A binder for this site on the LytTR family transcriptional regulator from Cytophagales has a mixed chemical problem to solve. An exposed strand offers backbone hydrogen bonds, while the side chains around it include greasy and aromatic groups, serines, arginines and an aspartate. The binder here is a 93-residue minibinder. All the structures and binding effects below are computed, and none has been measured.

Target sequence: MNLINAIHVGSRTFLPVDEIEFIKADFSYSHIFLKNGNRILVSTNLQKLQERFGKTMVRVHRSFLINPEANIEIFGKEFISPSGRKGLISRRLGKNLNI

Starting binder: SKFTLEIDEDGDWAAIEPNGKITASERVYYLMKGVRILIKSSKNFESKIKDLLRIIVKNGLEKEAEEGMKKAGLSKEEMEKVKKLLEEVKEEQ

Folding the sequences together gives this model.
């Protein structure tokens, strides 16, 4: 585990961004979808996670942060992760991917 | 691998859901263990308890709730508090 680049995601759990495909908001808690197929649910909301991950994650929808280095495929207003999970891209926030 | 749930002293929780099947009763049991920890705290963690209960409601696992609470060791009084909160969460849906 590379703790130098690990981000606190909830309780005593730290994750480096390179383990993460994307994060989905759910009420006041979040689903963190990992490249290994596991899911971590945390009581930390998406906005706090966005602040903690900073520029390493991109907010593409009110409910989604993606790791731009995780080989996420973009199809219009949707994305598909390599693990086959899907999410949404809003018109306004999808512009954050054009860097 | 198995479902695990940790909770810290501020009521923040993290649940690891492995890439494998867990049974509905197993999932509810671990979620109710978390609920019990939060209920027993001297702090008011009602919002965080409701978040755990929302996981149960959104996954259609309500029928597992009573047995899960019993297995997790909630008292009769604690179970009544949880049932009230569970109804509140269901009303939000």

In the starting model, the binder's second strand pairs with the target's backbone at Arg39, Leu41 and Ser43. Its first strand runs past target Ser11 and Arg12, and its second helix covers target Asp26 through Tyr29. Each trial changes the current lead, initially this design.

Trial 1 combines I7V and E92D. Binder Ile7, in the first strand, grazes target Ser11 and Arg12, while Glu92, in the fourth helix, has no stable contact. Against the current lead, the predicted advantage goes to the variant, and both changes carry forward. The shorter residues make essentially the same contacts, so the interface doesn't explain the gain.

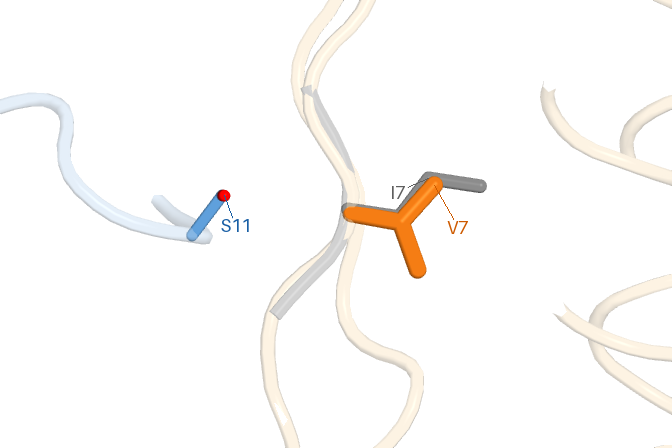
I7V beside target Ser11, with the old side chain gray, the new one orange and target residues blue. Dashes in these pictures mark polar contacts in a single prediction; a bond that most other predictions lack is treated as absent in the text.

Trial 2 is W13V. Binder Trp13, on the pairing strand, lies against target Tyr29, Leu41, Val42 and Ser43. The change likely disfavors complex formation. Valine keeps the backbone bonds but no longer reaches Leu41 or Val42. The second helix picks up contacts, apparently too little to replace a broad ring covering hydrophobic surface.

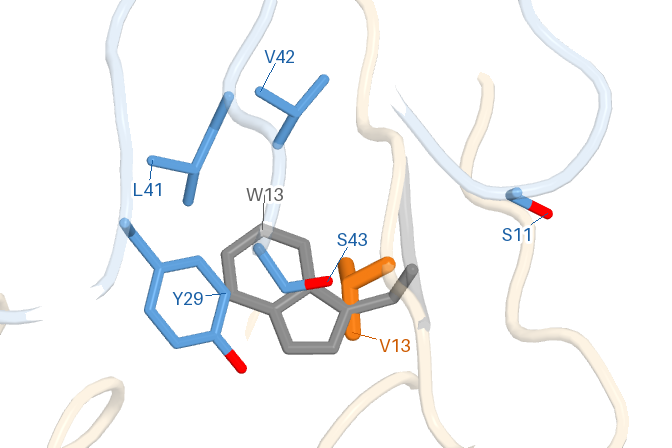
W13V with target Ser11, Tyr29, Leu41, Val42 and Ser43.

Trial 3 makes R54E and K58D in the second helix. Both old residues rest on target Phe27, and Lys58 forms a salt bridge with target Asp26. The variant's predicted affinity is lower than the current lead's. Glu54 hardly reaches Phe27, and Asp58 puts a negative charge beside Asp26. Lost packing and repulsion could both contribute.

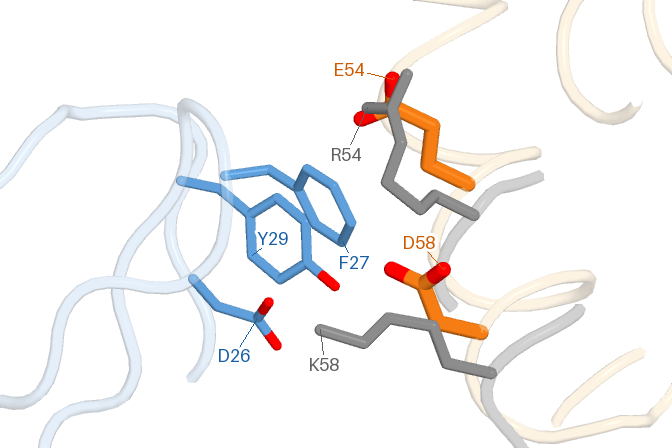
K58D and R54E near target Asp26, Phe27 and Tyr29.

Trial 4 pairs V7I with P18Y. Binder Val7 brushes target Ser11 and Arg12, and Pro18, in a loop, brushes target Asn38. Modelled affinity decreases sharply. The new residues touch just as lightly, but binder Glu17 and Asn19 lose packing on target Leu41 and Gly37. Removing proline may loosen the loop, though its effect isn't isolated.

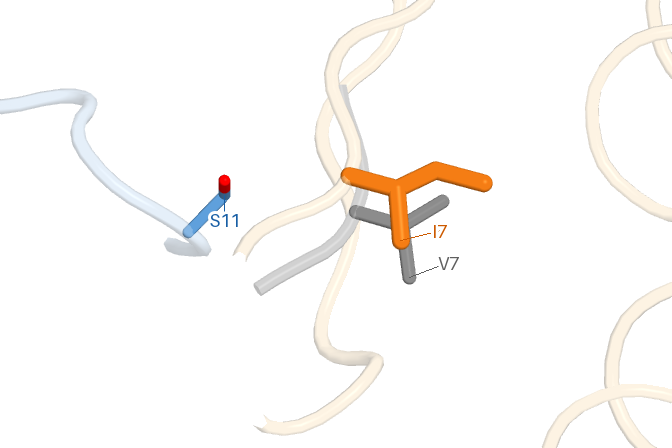
V7I beside target Ser11.

Trial 5 tries A15R and D51E. Binder Ala15 pairs with the backbone of target Leu41, and helical Asp51 hydrogen-bonds to target Ser28 and leans on target Tyr29. The current lead has a large predicted advantage. The variant finds no reliable placement, so there are no contacts to interpret. Arginine may simply be too bulky in the middle of the pairing strand.

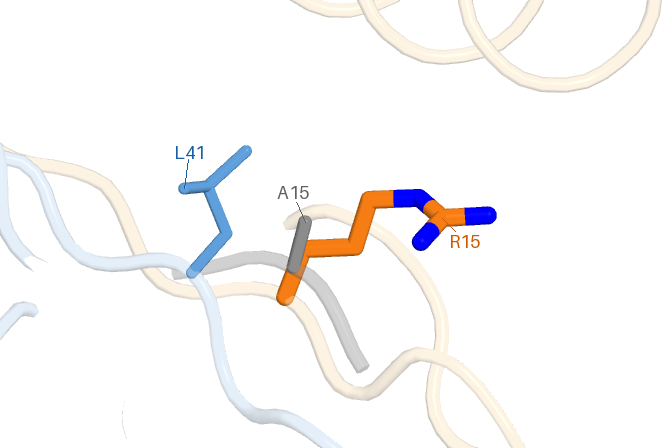
A15R beside target Leu41.

Trial 6 brings E9Y, I16V, E17T and P18E. Binder Glu9 and Glu17 form salt bridges with target Arg12 and Arg39, and Glu17 also pairs with the Arg39 backbone. Ile16 sits on target Ile40, and Pro18 skims Asn38. The set likely disfavors complex formation strongly. Val16 still packs and Glu18 still skims, but both salt bridges and that backbone pairing vanish, a plausible cause.

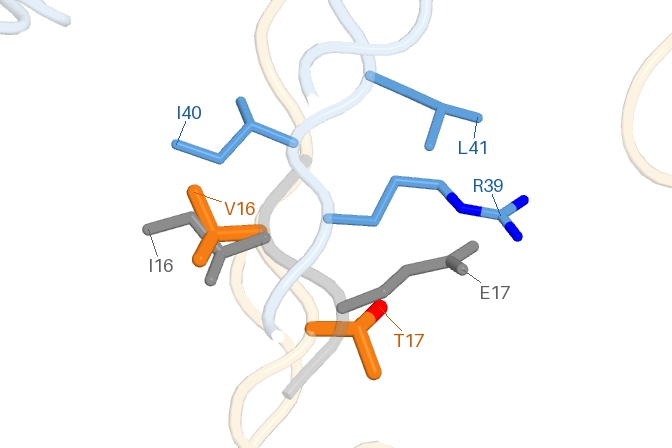
E17T and I16V with target Arg39, Ile40 and Leu41.

Trial 7 combines E6W and R54M. Binder Glu6, in the first strand, lies against target Ser11, and Arg54 against target Phe27. This variant has lower predicted affinity than the current lead. Trp6 packs against target Arg12 instead and Met54 stays on Phe27, while binder Asp51 slips off target Tyr29. Swapping charges for hydrophobic groups seems to buy nothing here, though either change could be responsible.

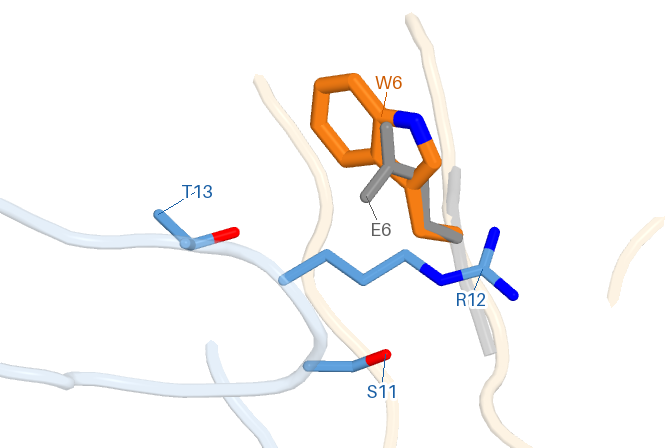
E6W with target Ser11, Arg12 and Thr13.

Trial 8 is D8L, at a first-strand aspartate that contacts target Ser11. With the current lead as reference, computed affinity decreases. Leucine touches both Ser11 and Arg12, but neighboring binder Glu9 loses its salt bridge to Arg12. This polar, positive loop probably suits an acid better than extra greasy contact.

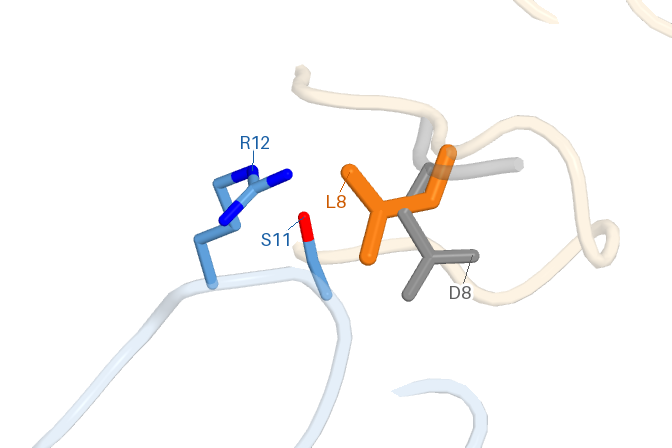
D8L with target Ser11 and Arg12.

Trial 9 is E17R. Binder Glu17 packs against target Arg39 and Leu41, and holds Arg39 through both backbone and charge. The prediction favors the current lead by a wide margin. Arg17 keeps the backbone bond but sets positive against positive, and the Glu9 bridge to target Arg12 also goes. As a single change, this is good evidence that strand pairing needs complementary charge here.

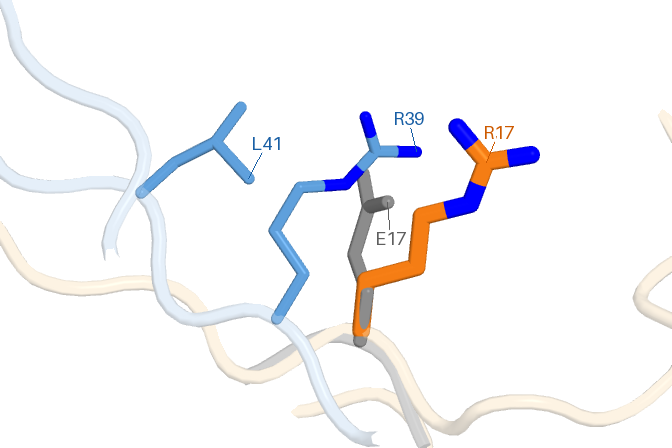
E17R with target Arg39 and Leu41.

Trial 10 makes E6M and A14E. Binder Glu6 contacts target Ser11, while Ala14, on the pairing strand, lightly touches target Gly10, Ser11, Thr13, Leu41 and Val42. The pair likely hinders complex formation severely. Glu14 packs against Gly10 and Val42 and hydrogen-bonds to Ser11 and Thr13, but Met6 loses contact and the Glu9 salt bridge disappears. The new bonds may not repay the cost of confining a carboxylate in a tight spot.

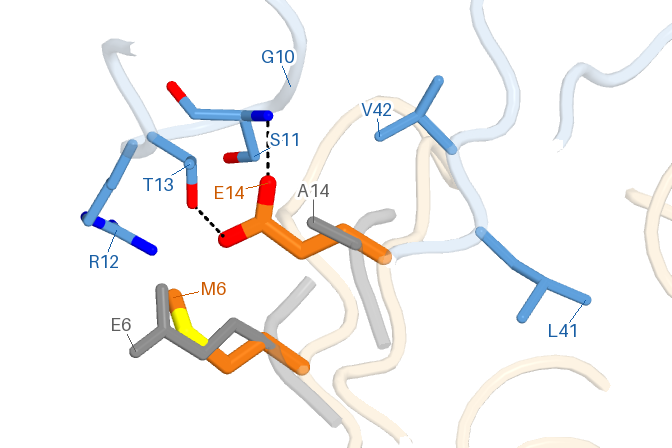
A14E and E6M with target Gly10 through Thr13, Leu41 and Val42.

Trial 11 is R27K. Binder Arg27, in the first helix, sits near the like charge of target Arg39. Predicted affinity increases, and this variant becomes the current lead. Lysine is still positive and still close, and binder Glu17 stops packing on target Leu41, so the contacts offer no clear explanation. Perhaps the smaller charged group is easier to accommodate.

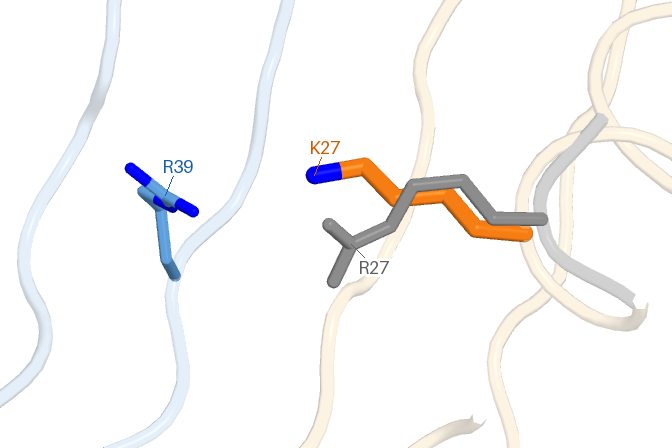
R27K near target Arg39.

Trial 12 tries E6Q, W13R, P18D and I55Y. In the current lead, binder Glu6 hydrogen-bonds to target Arg12 and Thr13, Trp13 covers its hydrophobic patch, Pro18 grazes target Asn38, and helical Ile55 rests on target Tyr29. Expected affinity decreases steeply, and the model cannot place the variant with confidence. Losing tryptophan is a suspect given trial 2, but the changes can't be separated.

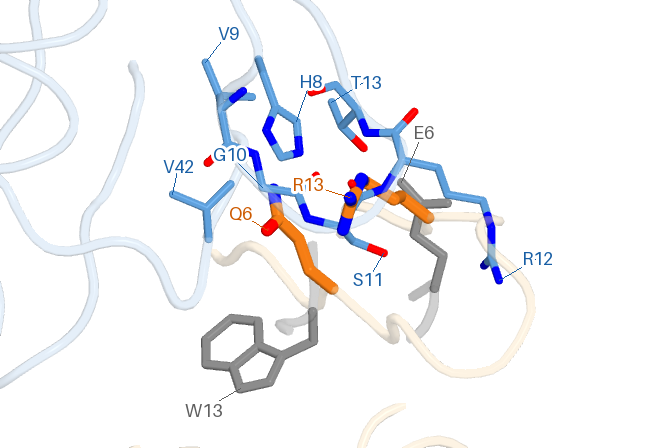
W13R and E6Q, laid onto the earlier design's pose, with target His8 through Thr13 and Val42.

Trial 13 combines I16V, Y29E, K58S and N59E. Binder Ile16 now only brushes target Arg39 and Ile40, and Lys58 contacts target Phe27 and bridges to Asp26. Binder Tyr29 and Asn59, in the first and second helices, have no lasting contacts. The predicted advantage goes to the variant, and all four changes carry forward. Glu59 adds a salt bridge to target Arg39, and binder Ala15 now packs on Leu41. Val16 remains peripheral and Glu29 makes no contact. Ser58 gives up the Asp26 bridge, and binder Asp51 loses its bond to Ser28. The new charge pair is a plausible benefit, though unproven, and Lys58 appears dispensable in this setting.

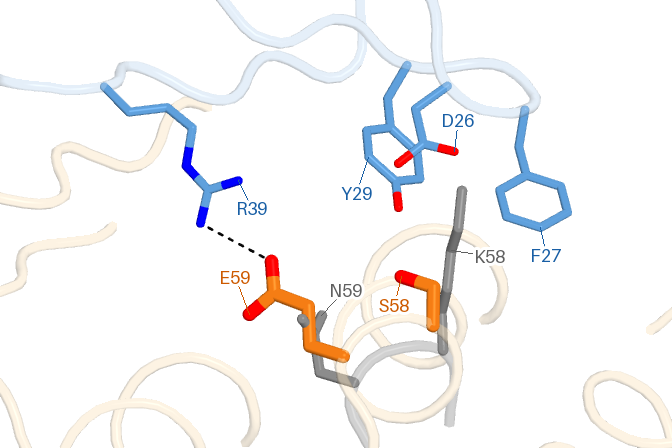
K58S and N59E with target Asp26, Phe27, Tyr29 and Arg39.

Trial 14 pairs E6D with D92E. Binder Glu6 lies against target Ser11 and Arg12 and hydrogen-bonds to Thr13, while Asp92 makes no steady contact. The pair likely leaves complex formation about unaffected, so the current lead stays. Asp6 hydrogen-bonds to Ser11 and forms a salt bridge with Arg12, and Glu92 stays uninvolved. Either acid seems to suit this loop.

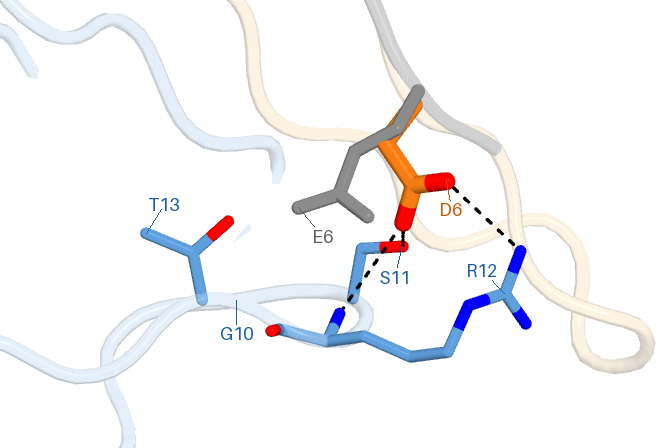
E6D with target Gly10, Ser11, Arg12 and Thr13.

Trial 15 makes E9L, E17P, D51E and R54E. Binder Glu9 and Glu17 bridge to target Arg12 and Arg39, while Asp51 and Arg54 rest on target Tyr29 and Phe27. Predicted affinity falls far below the current lead's, with no dependable binding pose. Both of those bridging acids are gone, and proline lacks the backbone NH used in strand pairing, so there are several possible causes.

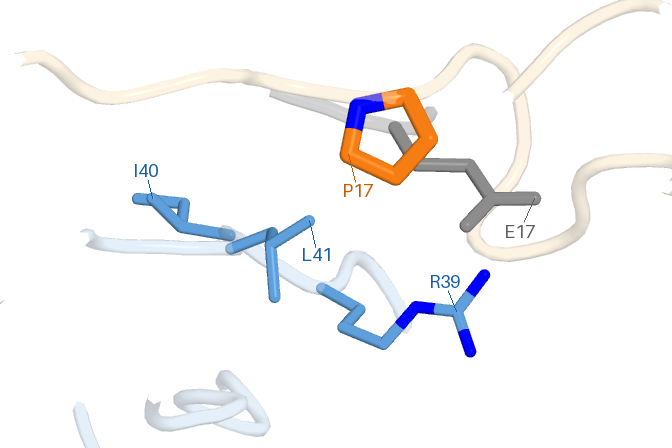
E17P with target Arg39, Ile40 and Leu41.

Trial 16 is S42P, at a binder loop position with no stable target contact. Modelled affinity is roughly maintained, and the change isn't kept. Proline makes no contact either, which fits a tolerant position, although binder Asp51 regains its bond to target Ser28.

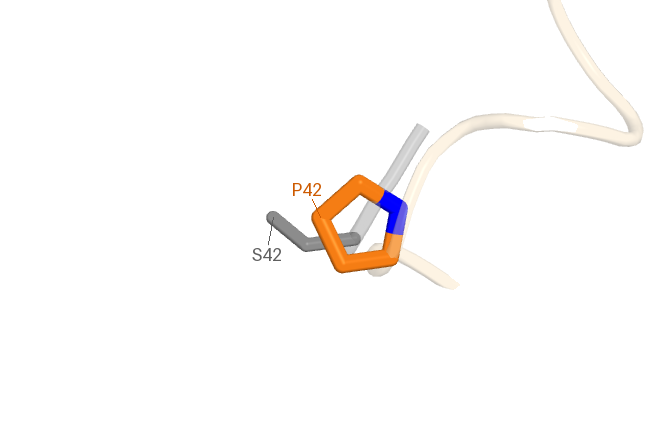
S42P, with no target residue close enough to be drawn.

The best design overall comes from trial 13 and carries I7V, I16V, R27K, Y29E, K58S, N59E and E92D. It is predicted to bind far better than the start, with a confidently modelled interface.

Final binder: SKFTLEVDEDGDWAAVEPNGKITASEKVEYLMKGVRILIKSSKNFESKIKDLLRIIVSEGLEKEAEEGMKKAGLSKEEMEKVKKLLEEVKEDQ

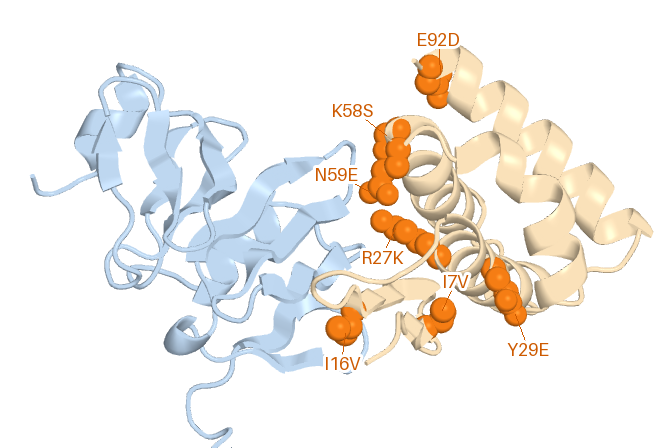
The final complex, with the target pale blue, the binder pale orange and side chains that differ from the start as orange spheres.

For this target, the predictions favor a binder strand paired through positions 13, 15 and 17 with target Ser43, Leu41 and Arg39. They favor a large aromatic at 13 to cover target Tyr29, Leu41 and Val42, and an acid at 17 facing Arg39, possibly helped by another at 59. Acids at binder 6, 8 and 9 suit the target's Ser11 and Arg12 loop, and lysine is preferred to arginine at 27. On weaker evidence from combined changes, keep Ala14 and Ala15 small, retain Pro18, and let Asp51, Arg54 and Ile55 cover target Phe27 and Tyr29. Avoid shrinking Trp13, interrupting the paired backbone, replacing the acids near Arg12 with greasy groups, or adding like charges beside target Arg39 or Asp26.